# Tuning a minibinder against an AraC-family regulator

The target is an AraC-family transcriptional regulator from Desulfovibrionaceae, and the sequence may cover just one domain. The site is a mostly helical surface of leucines and alanines, bordered by glutamates and a loop with exposed backbone.

Target sequence: MADRSTEYREIPGLKGVGVVRHAGPPPTTARHAHRSVCVGAVLSGVRAIETPDGRREASAGQVLVIPSGLAHACPDAGESDSVTVSLAPACFETAGLAPCLAPDAPCVIDDPARFGDVLRLADLARGAASHLERQAALLAVMEPLCREGDRSDVDPAEPERIALVRRHLDAACAEDVRLEDLAGLAGCSPCRLNRLFARTVGMPPHEYQVLRRVGLAKACIRGGMGLAESAAEAGFSDQSHMTRCFRKVMGMTPGVFAAGVSAAKKG

Starting binder, 79 residues: HRDDKDEFFDRFIERVLRYLKRLLKRMRRGGSPNRPGRQFARDLLRSLREYMRDNGKYDPTIDRKAERLLEELEEAIRR

Co-folded model of the target and the binder:
Amino acid sequence: MADRSTEYREIPGLKGVGVVRHAGPPPTTARHAHRSVCVGAVLSGVRAIETPDGRREASAGQVLVIPSGLAHACPDAGESDSVTVSLAPACFETAGLAPCLAPDAPCVIDDPARFGDVLRLADLARGAASHLERQAALLAVMEPLCREGDRSDVDPAEPERIALVRRHLDAACAEDVRLEDLAGLAGCSPCRLNRLFARTVGMPPHEYQVLRRVGLAKACIRGGMGLAESAAEAGFSDQSHMTRCFRKVMGMTPGVFAAGVSAAKKG
Amino acid sequence: HRDDKDEFFDRFIERVLRYLKRLLKRMRRGGSPNRPGRQFARDLLRSLREYMRDNGKYDPTIDRKAERLLEELEEAIRR
């Protein structure tokens, strides 16, 4: 059976923390990137990702970490069950922590304590827990991912020109944005912008814009907006267009995401 | 079952205090101008106090130690 279940839930009281459960093999995806740090515990079988630097695999009892912004694809690796915690960058910033910033170095953690910490945090999406329990479980997952040092909370050394383009896309992702206009912000040709942005951010500007549109759609859905309306608000041509992009970026449909948001609000 | 919560509580108390100490150490070394942990640390301390009270485990020594670390964090940020 190729299709299995994917469940998404947010953890009550922990803004920016989502849990994805895959019963069966996760969906294959094309190369993409996301801003969240993904921490996946493999319950059975093998979970794999393809990165520019090669393939990484995690087997049962191991934890696969995908850094923020790392371009990767999820190949078909056979049967598996897994649980992934998705940590928005704001989680680390709010707690005064700096995540692992080696975007070309996903890691596989072979440590039963770390594996258990991921499962414990994930379980809090479903059960009753005190706020302390949730906060401490979150720290247990985040702290091993963090570097200590002067540069840990400083933005990556992005050229100022690319930072301007990124901020513009963050603000205007739902609008039609021309590459020429972005190139103007960067003070370079469209061709050079594509190359420089891809090197610095890990994807071309258009792909980054799609990522941000999915983020806006997520916010709309979290706010209770219907799927068709969310697609329009986020700048997609229609709901089908949003669904394809959302699946590519998130590994799940907007409907699965919406169900997870509703469950958390009732908890 | 109360004993299971005691073991869980002890582990999380140690983790909370360690987190505060690490954050303070970073700030004292002149690290990031970022103040991202202050509100989270206050919320964490409030949650700790509530948990201890609700479970009949209030320990003023632990509470004072956590509060002292938070005050030192705030002072370090002001510099």

None of these binders has been made or assayed, so all structures and binding effects are predictions. Each variant is built from and compared with the parent, meaning the best design so far. Changes are always in the binder, whose first two helices face the target.

## 1. Tyr19 and Pro36

This variant changes Tyr19 to Trp and Pro36 to Glu. Tyr19, in the first helix, hydrogen-bonds to the backbone of target Ala95 and lies against Ala95, Leu97 and Leu139. Pro36, in the second, touches target Thr94.

Predicted binding is far weaker, with no reliable placement on the target. Trp may be too bulky and cannot reproduce the hydroxyl's geometry, but Glu36 could also be responsible.

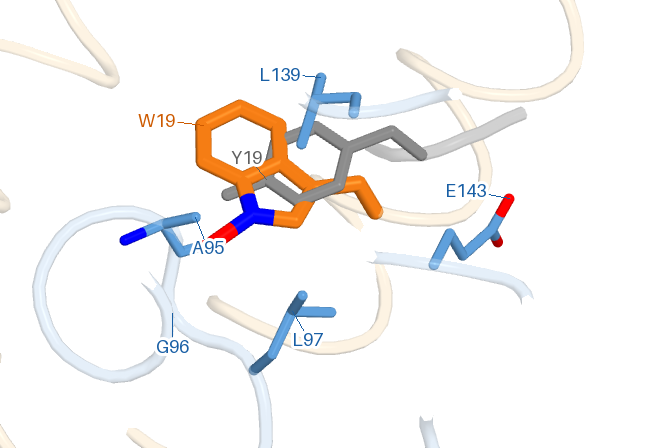
Tyr19 to Trp near target Ala95, Leu97 and Leu139, with the old side chain gray, the new one orange and target residues blue. Throughout, dashed lines are the polar contacts of just the one model drawn; the text goes by what most predictions agree on, which may be fewer bonds.

## 2. Asp43 and Leu44

In the second helix, Asp43 goes to Leu and Leu44 to Val. Asp43 only grazes target Gln135, while Leu44 rests against it.

The pair is expected to hurt badly, and the complex becomes uncertain. Valine is shorter than leucine and less comfortable in a helix, which offers one possible explanation.

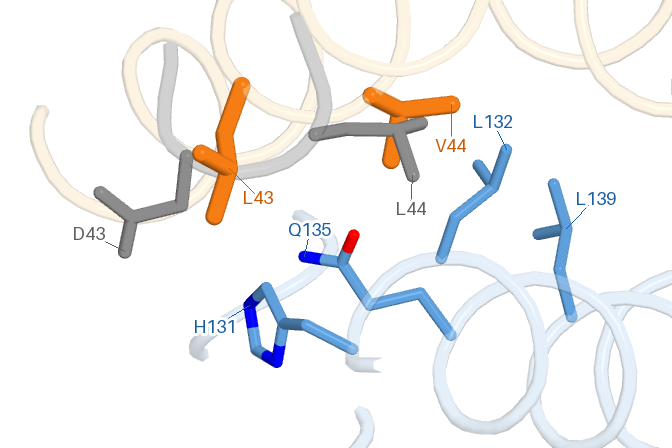
Asp43 to Leu and Leu44 to Val, with target Leu132, Gln135 and Leu139.

## 3. Arg15 and Arg26

Two first-helix changes keep their charge: Arg15 to Lys and Arg26 to Lys. Arg15 touches target Ala140 and sits near the like-charged Arg114. Arg26 hydrogen-bonds to the backbone of target Gly96.

Computed binding goes down sharply, leaving no dependable model of the interface. Lysine lacks arginine's reach and broad hydrogen-bonding head, which may matter at the Gly96 backbone.

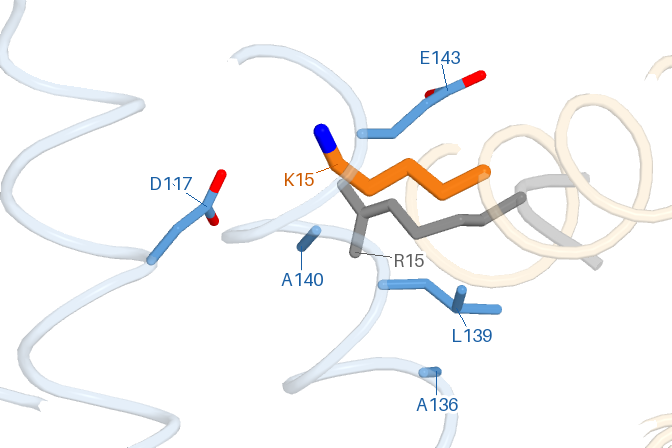
Arg15 to Lys near target Asp117, Ala136 and Ala140.

## 4. Arg22 and Tyr51

Next come Arg22 to Lys and Tyr51 to Phe. Arg22, in the first helix, forms a salt bridge with target Glu143, and Tyr51, in the second, leans on target Leu132.

These changes are predicted to be strongly deleterious, and the binder finds no clear position. Both are chemically mild, and the parent's contacts do not explain so large a loss.

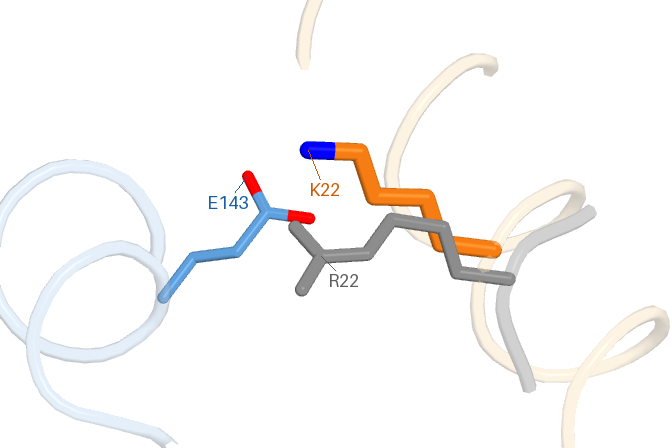
Arg22 to Lys beside target Glu143.

## 5. Phe8 and Gly37

Here the changes are Phe8 to Tyr and Gly37 to Thr. Phe8, in the first helix, contacts target Glu133. Gly37, in the second, makes a backbone-to-backbone hydrogen bond with target Thr94.

The combination is predicted to boost binding, so it becomes the parent. Thr37 hydrogen-bonds to the backbone of target Glu93 and Thr94, while Tyr8 has no consistent contact. Binder Phe12 now reaches Glu133, binder Arg11 is no longer close to target Arg120, and Tyr19 loses Leu97. A hydroxyl gripping exposed backbone is a plausible source of the gain, though its effect is not isolated.

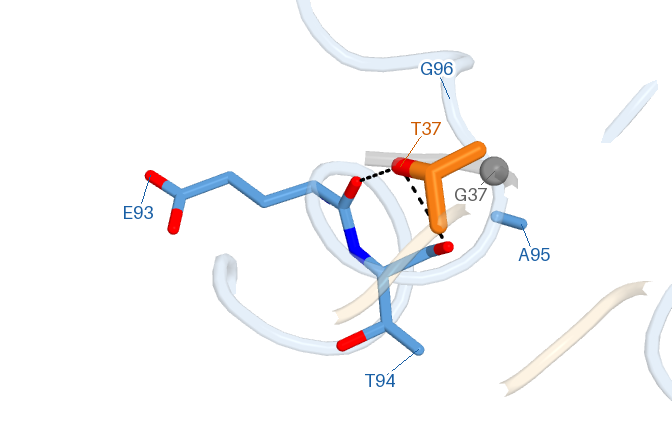
Gly37 to Thr alongside target Glu93, Thr94, Ala95 and Gly96.

## 6. Tyr19 and Phe40

This time Tyr19 goes to Trp and Phe40 to Trp. Tyr19 bonds to the backbone of target Ala95, and both rings touch Ala95 and Leu139. Phe40, in the second helix, also meets target Thr94.

Predicted binding is much weaker, and no trustworthy complex emerges. Two larger rings may overcrowd the shared patch. Both variants containing Trp19 fare poorly, but each carries a second change.

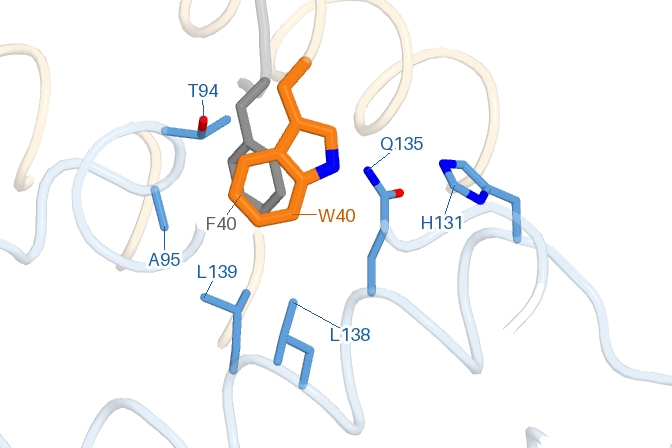
Phe40 to Trp among target Thr94, Ala95, Gln135 and Leu139.

## 7. Phe40 and Leu48

The second helix takes Phe40 to Met and Leu48 to Ala. Phe40 covers target Thr94, Ala95 and Leu139, and Leu48 sits against target Leu132.

Together they are predicted to diminish binding greatly, with the docking left unresolved. Swapping a flat ring for a flexible chain while trimming a leucine probably removes too much hydrophobic packing.

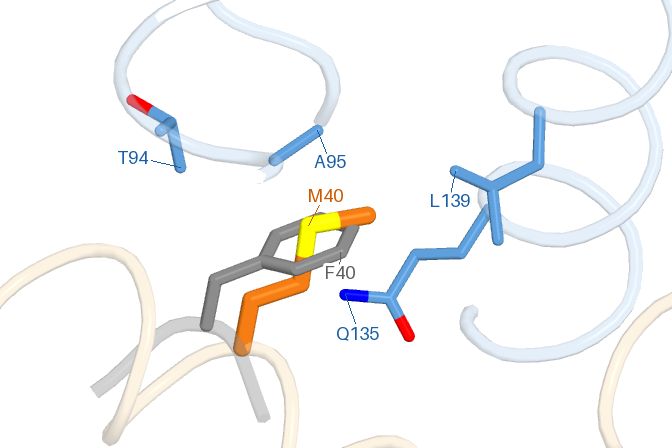
Phe40 to Met with target Thr94, Ala95 and Leu139.

## 8. Thr37 and Asp43

This variant pairs Thr37 to Ser with Asp43 to Trp. Thr37 bonds to the backbone of target Glu93 and Thr94, while Asp43 just brushes target Gln135.

Computed binding goes down steeply, and the binder's placement is unreliable. Serine keeps the hydroxyl, so suspicion leans toward Trp43. As in variant 2, a hydrophobic side chain replaces that aspartate, although neither variant tests this alone.

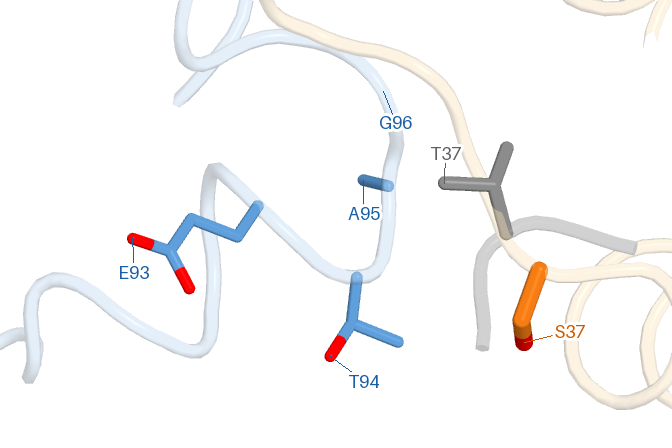
Thr37 to Ser, laid onto the parent's pose, near target Glu93 and Thr94.

## 9. Arg15 and Arg22

The first helix takes Arg15 to Tyr and Arg22 to Tyr. In this parent, Arg15 touches target Ala140, and Arg22 has only marginal contact with target Glu143.

The changes are expected to hurt severely, and no convincing bound arrangement appears. Rigid rings may fit poorly where flexible chains lay, and losing two positive charges near acidic target residues could add to the cost.

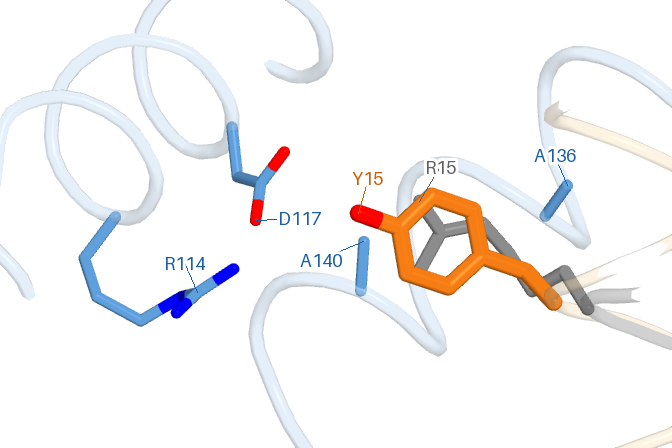
Arg15 to Tyr, laid onto the parent's pose, near target Arg114, Asp117 and Ala140.

## 10. Arg15 and Arg22

The same positions now get Arg15 to Lys and Arg22 to Leu. Again, the arginines start against target Ala140 and at the fringe of Glu143, respectively.

This pair is predicted to be neutral, and the parent stays. Lys15 keeps Ala140 and forms a salt bridge with target Asp117, but lies near target Arg114 and Arg120. Leu22 rests on Glu143. Binder Val16 picks up target Ala136, while Arg11 approaches Arg120. Attraction and repulsion may roughly cancel. Tolerance of Lys15 here points toward Lys26 as the trouble in variant 3, though the parents differ.

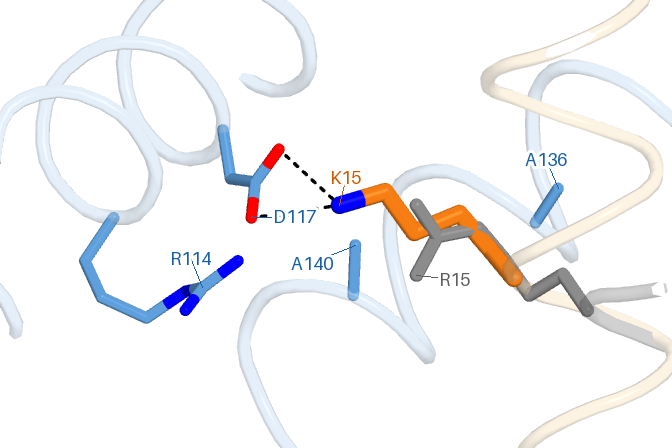
Arg15 to Lys with target Arg114, Asp117, Ala136 and Ala140.

## 11. Pro36 and Thr37

Two neighbors change, Pro36 to Tyr and Thr37 to Ser. Pro36 skims target Thr94, and Thr37 holds the backbone of Glu93 and Thr94.

Predicted binding is weaker. Yet Tyr36 lies against Thr94, and Ser37 bonds to the backbone of target Glu93, Thr94 and Gly96, so the contacts do not account for the drop. Losing threonine's methyl or introducing a large ring might unsettle the local fit.

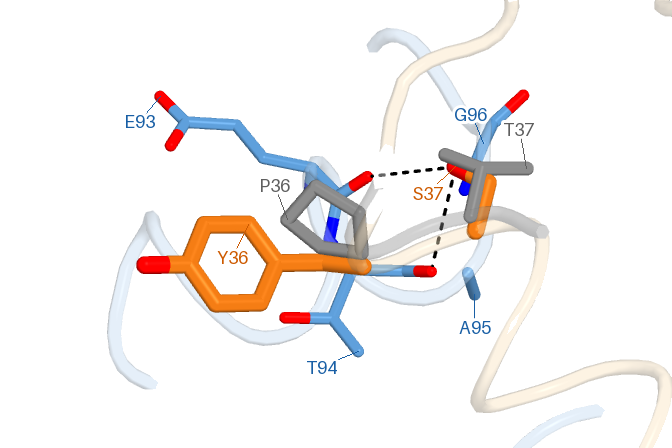
Pro36 to Tyr and Thr37 to Ser beside target Glu93, Thr94 and Gly96.

## 12. Pro36 and Tyr51

Now Pro36 goes to Thr and Tyr51 to Thr. Pro36 is only lightly in touch with target Thr94, whereas Tyr51 spreads over target Ser130, Leu132 and Glu133.

Computed binding is essentially unchanged, so neither change is kept. Thr36 settles against Thr94, binder Thr37 gains contact with target Gly96, and Thr51 retains only Leu132. Neither the proline nor the aromatic ring seems essential, although gains and losses could be offsetting each other.

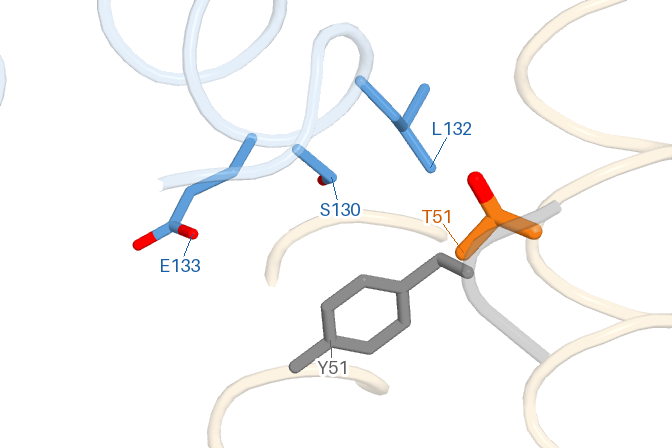
Tyr51 to Thr near target Ser130, Leu132 and Glu133.

## 13. Thr37 and Leu44

This variant combines Thr37 to Tyr with Leu44 to Asn. Thr37 bonds to the backbone of target Glu93 and Thr94, and Leu44 presses against target Gln135.

The combination is predicted to be highly deleterious, with no credible interface to inspect. Tyrosine's hydroxyl probably sits too far out to replace threonine's, and asparagine gives up leucine's nonpolar surface. Either could be enough.

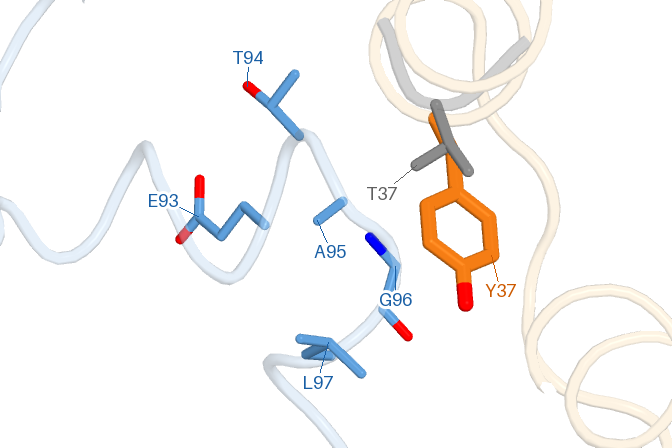
Thr37 to Tyr, laid onto the parent's pose, near target Glu93, Thr94 and Gly96.

## 14. Phe12 and Ser47

Each helix gets an amide: Phe12 to Asn and Ser47 to Asn. Phe12 contacts target Leu132, Glu133 and Ala136. Ser47 touches Leu132 and hydrogen-bonds to target Gln135.

Predicted binding is much stronger, and this becomes the parent. Asn47 keeps serine's contacts and also reaches target His131. Asn12 touches only Ala136, but binder Tyr8 now lies against Glu133 and hydrogen-bonds to it, while Val16 meets Leu132. Removing the ring may let those neighbors settle in, and the longer Asn47 may fit its polar surroundings better. The two contributions cannot be separated.

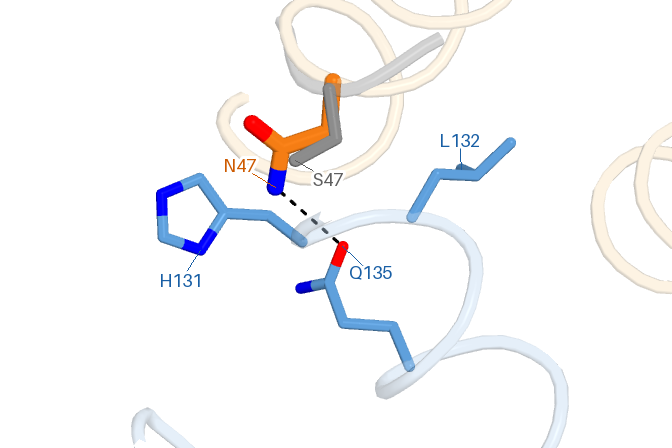
Ser47 to Asn with target His131, Leu132 and Gln135.

## 15. Thr37 and Phe40

Here Thr37 goes to Gln and Phe40 to Leu. Thr37 bonds to the backbone of target Glu93 and Thr94 and touches Gly96. Phe40 spans target Thr94, Ala95 and Leu139.

The pair is predicted to diminish binding, so the parent stands. Gln37 still bonds to Glu93 and touches Thr94 and Gly96, but loses the Thr94 hydrogen bond. Leu40 no longer reaches Leu139, and binder Tyr19 loses contact with target Glu143. Both replacements seem to loosen the fit.

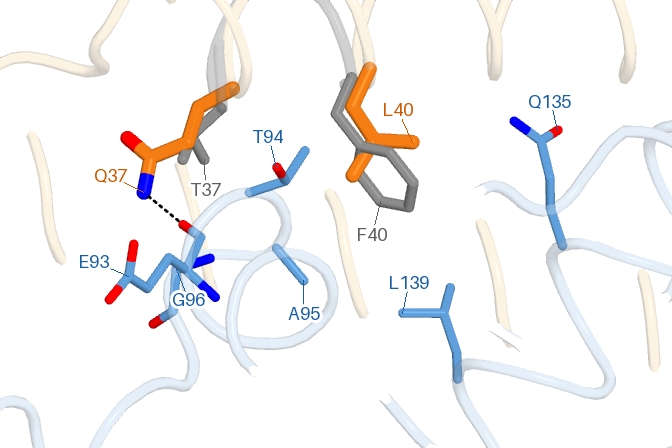
Thr37 to Gln and Phe40 to Leu with target Glu93, Thr94, Ala95 and Leu139.

## What this target wants

The best design is variant 14, carrying Phe8 to Tyr, Phe12 to Asn, Gly37 to Thr and Ser47 to Asn. Its predicted binding is far stronger than the starting binder's, and its interface is modelled with confidence.

Final sequence: HRDDKDEYFDRNIERVLRYLKRLLKRMRRGGSPNRPTRQFARDLLRNLREYMRDNGKYDPTIDRKAERLLEELEEAIRR

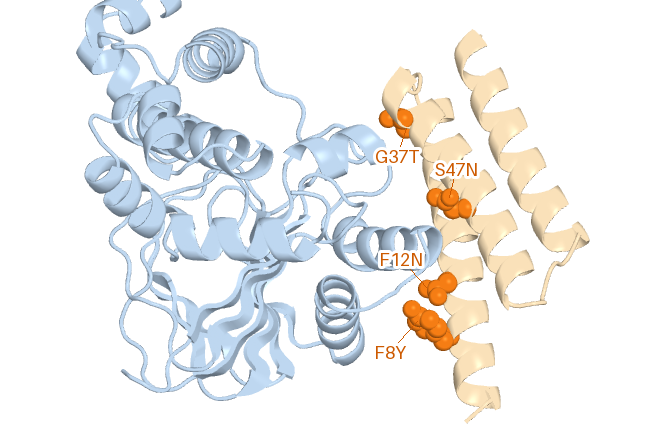
The final complex, with the target pale blue, the binder pale orange and side chains that differ from the start as orange spheres.

The predictions favor hydrogen bonds to the target's backbone from Glu93 to Gly96, supplied by binder Thr37, Tyr19 and Arg26. Beside these, they favor the rings of Tyr19 and Phe40 over target Ala95 and Leu139. Binder Leu44 provides nonpolar contact with Gln135, and Val16 and Leu48 do so with Leu132.

Around target His131 to Ala136, they favor compact amides at binder positions 12 and 47, with Tyr8 bonding to Glu133. Positions 15, 22, 36 and 51 tolerate some substitutions, though the best design keeps Arg15 on Ala136 and Ala140, and Arg22 paired with Glu143.

The predictions argue against Trp at 19 or 40, hydrophobic residues at 43, paired tyrosines at 15 and 22, smaller side chains at 40, 44 or 48, and replacing Arg26 or Thr37. Every change came with a partner, so these warnings are firmer for the combinations than for any single residue.